An antibody Fv against a thioredoxin family protein from Gammaproteobacteria

The target is a thioredoxin family protein from Gammaproteobacteria, and the sequence shown may be one domain of it. Proteins of this family typically carry out thiol-disulfide chemistry through a pair of cysteines. The binder is an antibody Fv, with a heavy chain (HC) and a light chain (LC), each numbered sequentially from its first residue. Every structure and every outcome described here is computed, not measured, so whether any of these designs really binds is unknown.

Target sequence: AGQPVLLDWYADWCISCKVIEHEVLNAAQVQPQLAAFKLLRFDISASNAEQRSLLDRYQLFGPPALLFFAANGSEITADRVIGEINAGEFAQILTRVRGKLGL
Starting binder, VH then VL: VH: DVQLQESGPSLVKPSQTLSLTCSVTGDSITNNAWSWIRKFPGNRLEYMGYVFNRRSLNYNPSLKSRISITRDTSKNQYYLDLNSVTTEDTATYYCANGLMAYWGQGTLVTVSA VL: DIVLTQSPATLSVTPGNSVSLSCRASQSDGLPLHWYQQKSHESPRLLIKFIDILNSGIPSRFSGSGSGTDFTLSINSVETEDFGMYFCQQTGNYLATFGGGTKLEIK

This is the structural model for those sequences.
């Protein structure tokens, strides 16, 4: 609602999610670019029926995943990040997404 | 209605590279992850890896030194290259979308001298 | 690495009876688990996704359940078209793993 969103799909049991949080999202080349986005997290650790239904709706096979939404709520599907990514690669994605959004 | 179809050689000699193509219709390959899976004699399935885009891909660790999965968005196709094959790579190879709800028909590849 | 162990390896059943197929994961990380059917000379067919969600077009006699490391595919009133191989699969990390399969055959 008025700000672009980065949606972080996360679970406590997801080792790759923890690596992304510590080594990618916290990286010096990434952190300043995240200021353009509202950072939201779906925690699917419980693996309950609602969480499984959300994964099905977004057509995700599980965490880790990082999804981008424009301020109007529409998803920039082509720039989804699924699976592992390093900080340099994610910084490049952030630059491209910000460019598409005029940020 | 997403449809996938594998194509490529049915016979490959040991030490050569196995190269397969998956042609996708009914969806753009830019909007999903795309996988290769193989079925060995004896009904064992092995997930080989996926490609989503040039920066989001991964491979089964047992294959990592010799596998490459790539895509060509202009042709709506993605590819498997498996280097240095042996007779143990004889299998039926399937392409599938990222959730593996849609599978190709499969193509048998025999590795034999 | 997570290993999925399916049991029994072969299950013989008379049509009309109900069966349960087991899939056990070597460790529990809350990973989503899926079930596939593969008949002779056909591609695998997704039956159940995310433990208990029936895939579109799959008869309601199929259902899934389980948690932790123990998962079950149930078929109520097996029909002759149901015979074939059944595989479980996890997709909780970015690489999938398949179980060894259970063959469902006519008794």
């Amino acid at each position: 609602a008025g700000q672009p969103v980065l949606l972080d799909w996360y679970a406590d049991w997801c080792i790759s999610c923890k690596v992304i949080e510590h080594e990618v999202l916290n990286a010096a080349q990434v952190q300043p670019q995240l200021a353009a986005f509202k950072l939201l997290r779906f925690d699917i650790s419980a693996s309950n029926a609602e969480q499984r239904s959300l994964l099905d709706r977004y057509q995700l096979f599980g965490p880790p995943a990082l999804l981008f939404f424009a301020a109007n709520g529409s998803e920039i599907t082509a720039d989804r990040v699924i699976g592992e990514i390093n900080a340099g690669e994610f910084a490049q994605i952030l630059t491209r997404v910000r460019g598409k959004l005029g940020l | 209605d997403v449809q996938l179809q594998e194509s490529g050689p049915s016979l490959v000699k040991p030490s050569q590279t196995l190269s397969l193509t998956c042609s996708v219709t009914g969806d753009s390959i830019t909007n999903n992850a795309w996988s290769w899976i193989r079925k060995f004699p004896g009904n064992r399935l092995e997930y080989m890896g996926y490609v989503f885009n040039r920066r989001s891909l991964n491979y089964n660790p047992s294959l990592k030194s010799r596998i490459s999965i790539t895509r060509d968005t202009s042709k709506n196709q993605y590819y498997l290259d498996l280097n240095s094959v042996t007779t143990e790579d004889t299998a039926t190879y399937y392409c599938a979308n990222g959730l593996m709800a849609y599978w190709g028909q499969g193509t048998l590849v025999t590795v034999s001298a | 690495d997570i290993v999925l162990t399916q049991s029994p390896a072969t299950l013989s059943v008379t049509p009309g009876n109900s069966v349960s197929l087991s899939c056990r994961a070597s460790q529990s990380d809350g990973l989503p688990l899926h079930w596939y059917q593969q008949k002779s000379h056909e591609s695998p067919r997704l039956l159940i996704k995310f433990i208990d969600i029936l895939n579109s077009g799959i008869p309601s006699r199929f259902s899934g359940s389980g948690s932790g490391t123990d998962f079950t595919l149930s078929i109520n009133s097996v029909e002759t078209e149901d015979f074939g191989m059944y595989f479980c699969q996890q997709t909780g990390n970015y690489l999938a793993t398949f179980g060894g399969g259970t063959k469902l055959e006519i008794k």

The site on the target combines greasy loops with charged helices. Its loop from Q59 to P64 puts F61 at the centre, where both chains can reach it. On the HC side lie the segment from T77 to I85 and the helix carrying E89, Q92, I93 and R96. On the LC side lie W13, S47 and the helix with R52, L55 and D56. In the starting model, HC F52 packs on target R80 and I82, HC L99 covers Q59, L60 and F61, and LC D52 and K49 form salt bridges with R52 and D56. HC R55 sits near target R96, a like charge. Each step below alters the best design so far, called the template, and is compared with it.

A change is made to the binder: HC R54->E. The predicted outcome for binding is an improvement, and the variant becomes the template. Position 54 is in CDR-H2, and neither the old arginine nor the new glutamate holds a steady contact with the target. What shifts is nearby: HC F52 now also packs on A78, HC R55 on Q92, and HC M100 on F61. A likely reason is charge, since an acid suits the neighbourhood of target R96 better than another base does.

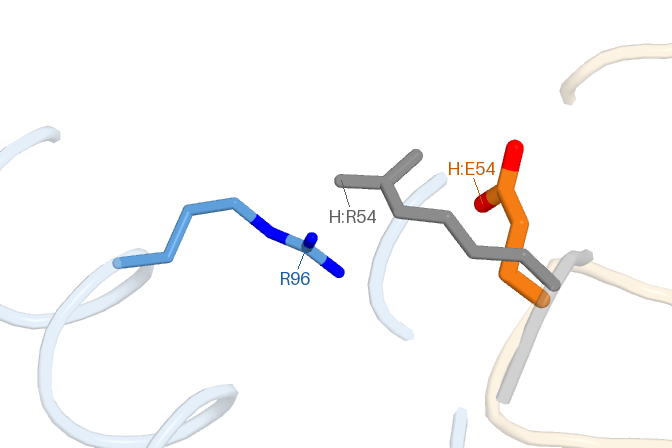
HC R54->E beside target R96, with the old side chain in gray, the new one in orange and the target in blue. Only one of the repeated predictions is pictured each time, with dashes for its possible hydrogen bonds; the discussion ignores those that don't recur across predictions.

Affinity after HC Y50->W together with LC I53->T is predicted to stand far below that of the template, which stays as it is. In the template, HC Y50 in CDR-H2 packs on target I82 and its side chain hydrogen-bonds to the I82 backbone, while LC I53 in CDR-L2 packs on D56. The model of the variant does not settle on a reliable pose, so its new contacts cannot be read. Tryptophan is bulkier than tyrosine and may not fit the same space, but the two changes are not separated.

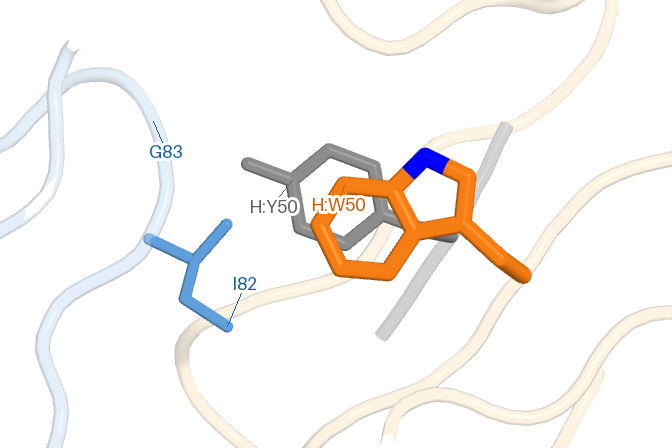
HC Y50->W, drawn with target I82 and G83.

Next come HC L57->I and HC L99->N. Predicted call: binding is strongly reduced, and the template is kept. HC L57, in CDR-H2, has no steady contact to lose. HC L99, in CDR-H3, packs on target Q59 and F61. Again no dependable pose emerges. Asparagine is polar and a poor match for the greasy face of F61, which makes position 99 the likelier source of trouble, though the pair is only tested together.

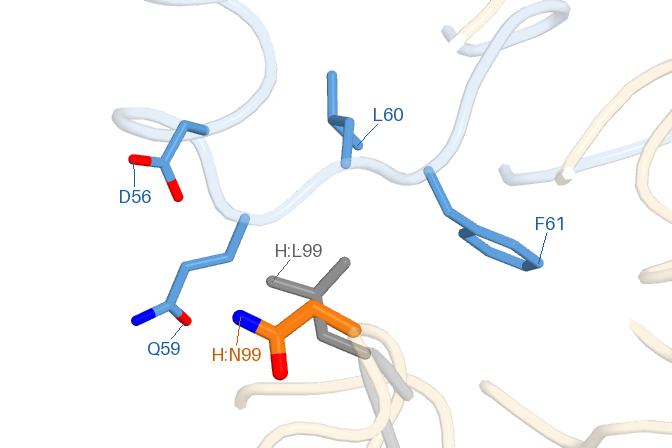
HC L99->N, drawn with target D56, Q59, L60 and F61.

Predicted affinity for the LC T91->K variant goes down, and by a large margin, so the template does not move. This is a single change, so the effect belongs to it. LC T91, in CDR-L3, is a small side chain packed on target F61. Lysine is long and charged, and placing that charge against an aromatic, greasy patch probably costs more than it returns. The variant's pose is too uncertain to show where the lysine goes.

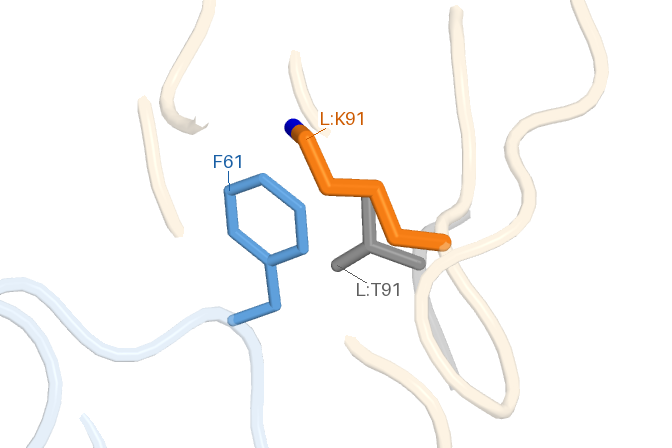
LC T91->K, drawn with target F61.

In the presence of HC M100->L and LC Y94->W, binding to the target is predicted to be enhanced, and this pair is carried forward. HC L100, in CDR-H3, packs on F61 just as the methionine did. LC Y94, in CDR-L3, packs on F61, G62 and I82 and hydrogen-bonds to the F61 backbone. As tryptophan it packs on L60, F61, I82 and G83, and its side chain bonds to the backbone of G62 and P64. The larger aromatic surface plausibly suits this loop. Elsewhere, HC R55 gains a salt bridge with E89, HC L99 packs on L60, and LC N93 packs on E84. The gain cannot be assigned to one change.

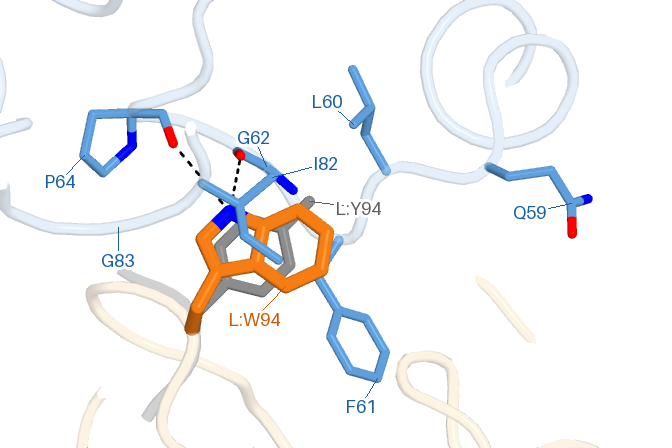
LC Y94->W, drawn with target Q59, L60, F61, G62, P64, I82 and G83.

If you make HC Y50->I in this binder, predicted binding to the target goes down, and the template stands. Here position 50 is changed alone. Tyrosine packs on I82 and hydrogen-bonds to its backbone; isoleucine makes only slight contact with I82 and has no polar group to form that bond. HC N31 also loses its packing on T77 and its bond to the A78 backbone. The lost hydrogen bond is a reasonable explanation.

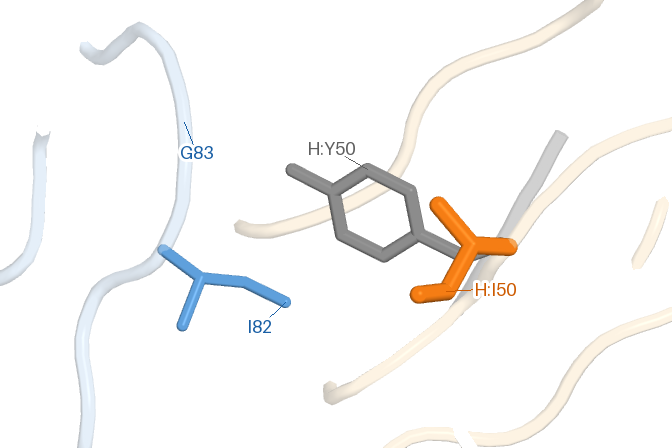
HC Y50->I, drawn with target I82 and G83.

Two changes are made to the binder: LC I51->Y and LC N93->Y. The predicted outcome for binding is a steep decline, and neither is kept. LC I51, in CDR-L2, packs on target R52, and LC N93, in CDR-L3, packs on E84. With both as tyrosine, the model gives no trustworthy placement. Two added bulky rings may crowd the light chain's side of the site, but the contacts cannot confirm this or say which ring matters more.

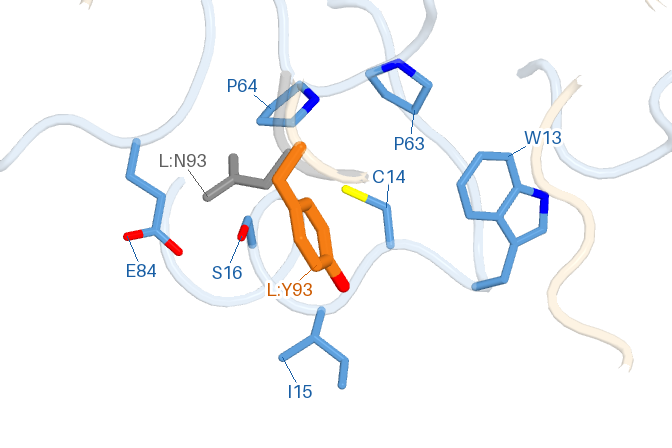
LC N93->Y, drawn with target W13, C14, I15, S16, P63, P64 and E84.

Affinity after LC I53->M is predicted to stand level with that of the template, which is left unchanged. In CDR-L2, isoleucine and methionine both pack on target D56. The two side chains are similar in size and both are greasy, so a near-even exchange is unsurprising.

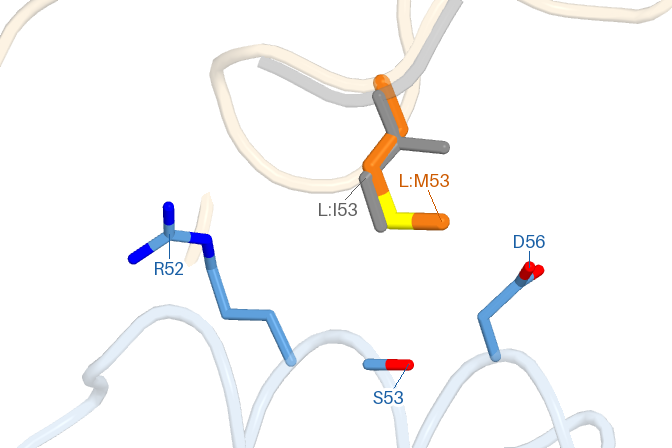
LC I53->M, drawn with target R52, S53 and D56.

Now HC R55->F and LC I51->L. Predicted call: binding is enhanced, and both changes enter the template. HC R55, in CDR-H2, packs on E89, Q92 and I93, with a salt bridge to E89 and a hydrogen bond to Q92, but it also sits near the like charge of R96. Phenylalanine gives up the polar bonds and keeps the packing on all three residues. Removing a positive charge close to R96 may offset the lost bonds. LC L51 packs on R52 as isoleucine did. HC S56 also gains a bond to the R80 backbone, and LC F50 packs on L60. The pair shares the credit.

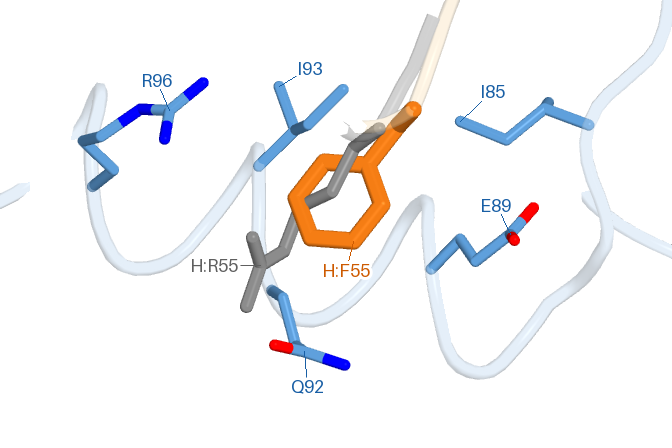
HC R55->F, drawn with target I85, E89, Q92, I93 and R96.

Predicted affinity for the variant with LC F50->E and LC T91->Y goes down sharply, and the template is retained. LC F50, in CDR-L2, packs on R52, L55, D56, L60 and F61, and its backbone hydrogen-bonds to R52. Glutamate keeps the backbone bond and the R52 contact but loses the other four. LC Y91 still packs on F61, yet HC L99, HC L100 and LC H34 each lose a contact on that loop. An acid is a poor substitute for an aromatic ring on this greasy patch, which probably explains much of the drop, although the changes are paired.

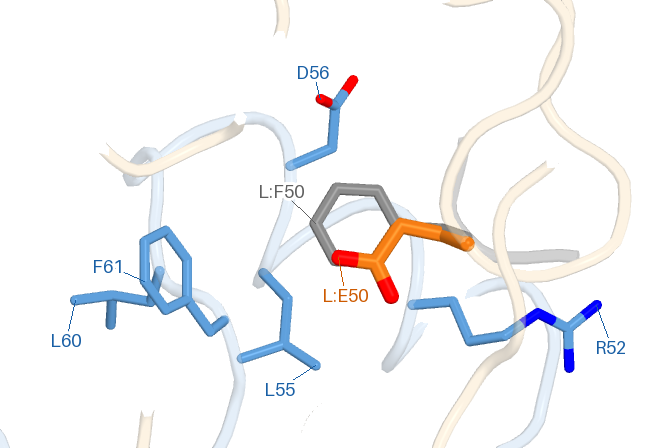
LC F50->E, drawn with target R52, L55, D56, L60 and F61.

In the presence of HC L99->F, LC D29->E and LC D52->P, binding to the target is predicted to be diminished, so the template holds. HC F99 still packs on L60 and F61 but loses Q59. LC E29, in CDR-L1, touches W13 as lightly as the aspartate did. LC D52, in CDR-L2, gives up its salt bridge with R52, because proline carries no charge. That loss is a plausible cause, but three changes arrive together and none can be blamed alone.

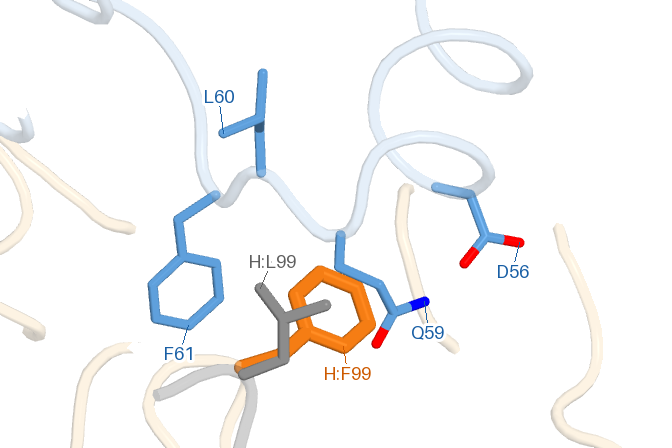
HC L99->F, drawn with target D56, Q59, L60 and F61.

If you make HC Y50->R and LC D29->F in this binder, predicted binding to the target goes down, and the template remains. HC R50 still packs on I82 but no longer bonds to its backbone. LC F29 has no steady contact, where the aspartate had a faint one with W13. LC P32 does gain packing on R52. Packing on I82 alone therefore seems not to replace what tyrosine provides, with the caution that LC D29 changes too.

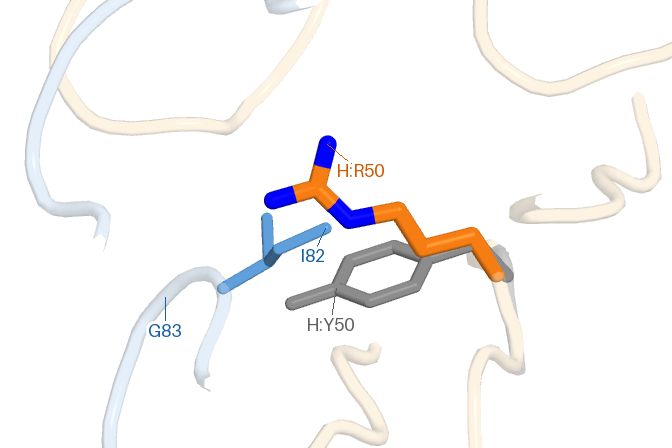
HC Y50->R, drawn with target I82 and G83.

Two changes are made to the binder: LC K49->Y and LC I53->N. The predicted outcome for binding is a decline, and the template is unaltered. LC K49, a framework residue, packs on D56 and forms a salt bridge with it. Tyrosine only grazes D56 and, being neutral, cannot keep the salt bridge. LC N53 loses the light contacts isoleucine had with R52, S53 and D56, and LC F50 lets go of L60 and F61. The missing charge pair is a likely contributor, not a proven one.

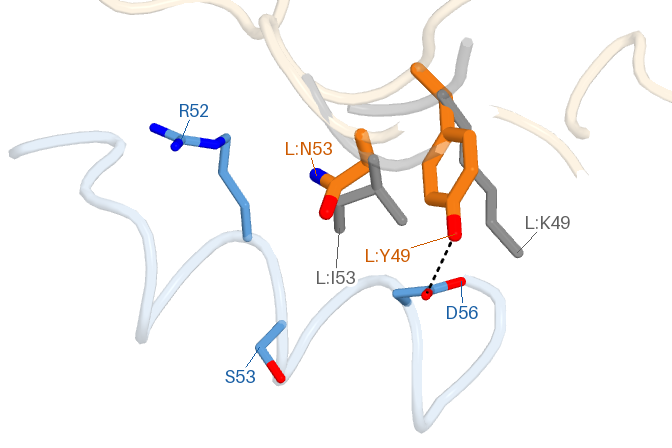
LC K49->Y and LC I53->N, drawn with target R52, S53 and D56.

Affinity after HC L99->S and LC G30->M is predicted to stand below that of the template, which is kept. HC S99 hardly reaches F61, whereas leucine packs on Q59, L60 and F61. LC M30, in CDR-L1, packs on W13 but loses the backbone hydrogen bond to S47. HC L100, LC H34 and LC F50 also lose contacts around the F61 loop. Serine is small and polar, so it probably leaves that greasy surface poorly covered; the share due to position 30 is unclear.

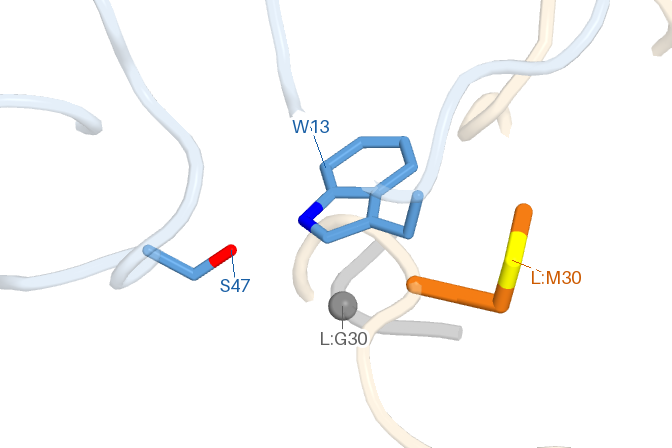
LC G30->M, drawn with target W13 and S47.

Next, HC A33->V, LC L33->V and LC I53->M. Predicted call: binding is enhanced, and all three are carried forward. HC V33, in CDR-H1, packs on I82, which alanine does not reach. LC V33, in CDR-L1, has no steady contact, like the leucine before it. LC M53 packs on D56, where isoleucine makes only faint contacts. LC F50 loses its packing on L60. The larger greasy side chain at HC 33 may help, but the trio is not taken apart.

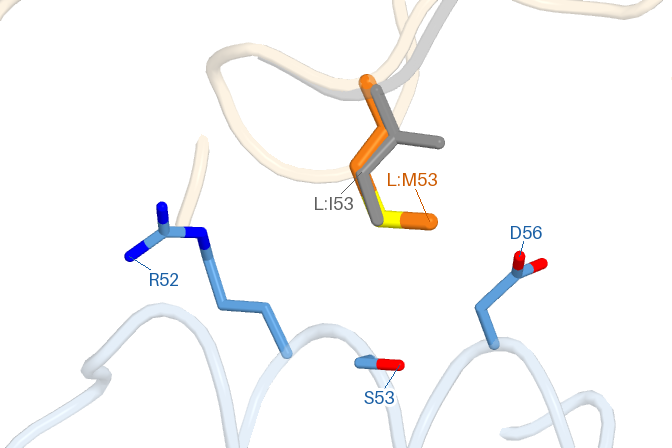
LC I53->M, drawn with target R52, S53 and D56.

Predicted affinity for the HC G98->M variant goes up, and it becomes the template. This is a single change in CDR-H3. Glycine barely meets F61; methionine packs on it. HC L100 shifts from F61 to Q59, so one greasy contact partly replaces another. Added greasy surface against the aromatic ring is the simplest reading of the gain.

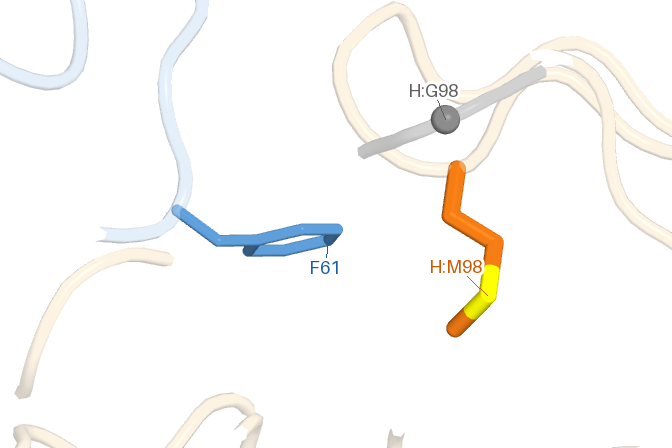
HC G98->M, drawn with target F61 and with the old binder laid onto the new pose.

In the presence of HC S56->L, LC G30->M and LC P32->L, binding to the target is predicted to be greatly diminished, and the template is untouched. HC S56, in CDR-H2, packs on I82 and hydrogen-bonds to its backbone. Leucine packs on V81 and I93 instead and cannot form that bond. LC M30 loses the backbone bond to S47, while LC L32 trades R52 for W13 and L55. HC N31 and HC V33 also lose their contacts with T77, A78 and I82. New greasy contacts apparently do not repay the lost polar ones, though no single change can be held responsible.

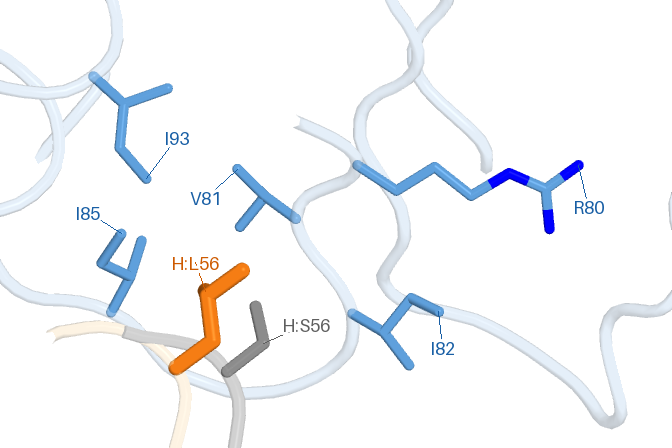
HC S56->L, drawn with target R80, V81, I82, I85 and I93.

The best design overall is therefore the one reached with HC G98->M. It is predicted to bind far better than the start, and carries HC A33->V, R54->E, R55->F, G98->M and M100->L, with LC L33->V, I51->L, I53->M and Y94->W. In its model, HC E54 forms a salt bridge with target R96.

Final binder, VH then VL: VH: DVQLQESGPSLVKPSQTLSLTCSVTGDSITNNVWSWIRKFPGNRLEYMGYVFNEFSLNYNPSLKSRISITRDTSKNQYYLDLNSVTTEDTATYYCANMLLAYWGQGTLVTVSA VL: DIVLTQSPATLSVTPGNSVSLSCRASQSDGLPVHWYQQKSHESPRLLIKFLDMLNSGIPSRFSGSGSGTDFTLSINSVETEDFGMYFCQQTGNWLATFGGGTKLEIK

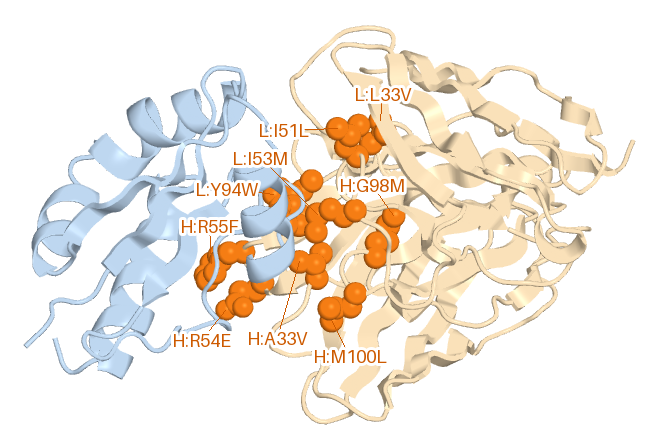
The whole final complex, with the target in pale blue, the binder in pale orange and the side chains that differ from the start as orange spheres.

What this target wants, as far as the predictions favor anything, is greasy cover over F61 and well-placed polar bonds around it. HC 99 is best left as leucine: asparagine, phenylalanine and serine all accompany declines, each alongside other changes. Methionine at HC 98 helps by itself. LC 94 favors tryptophan, seen only with HC M100->L. LC 91 should stay a small threonine; lysine alone is costly, and tyrosine fails beside LC F50->E.

Around I82, keep tyrosine at HC 50, which both packs and bonds to the backbone. Isoleucine fails alone, and tryptophan and arginine fail in company. Serine at HC 56 looks worth keeping, and valine at HC 33 is promising, though neither is isolated. Near R96, avoid positive charge: glutamate at HC 54 helps alone, and phenylalanine at HC 55 does so in a pair.

On the helix with R52 and D56, the predictions favor aspartate at LC 52, lysine at LC 49 and an aromatic at LC 50, all judged from combined changes. LC 53 accepts isoleucine or methionine, while the polar replacements appear only in losing pairs. Glycine at LC 30 is the safer choice, since methionine there appears only in weaker combinations.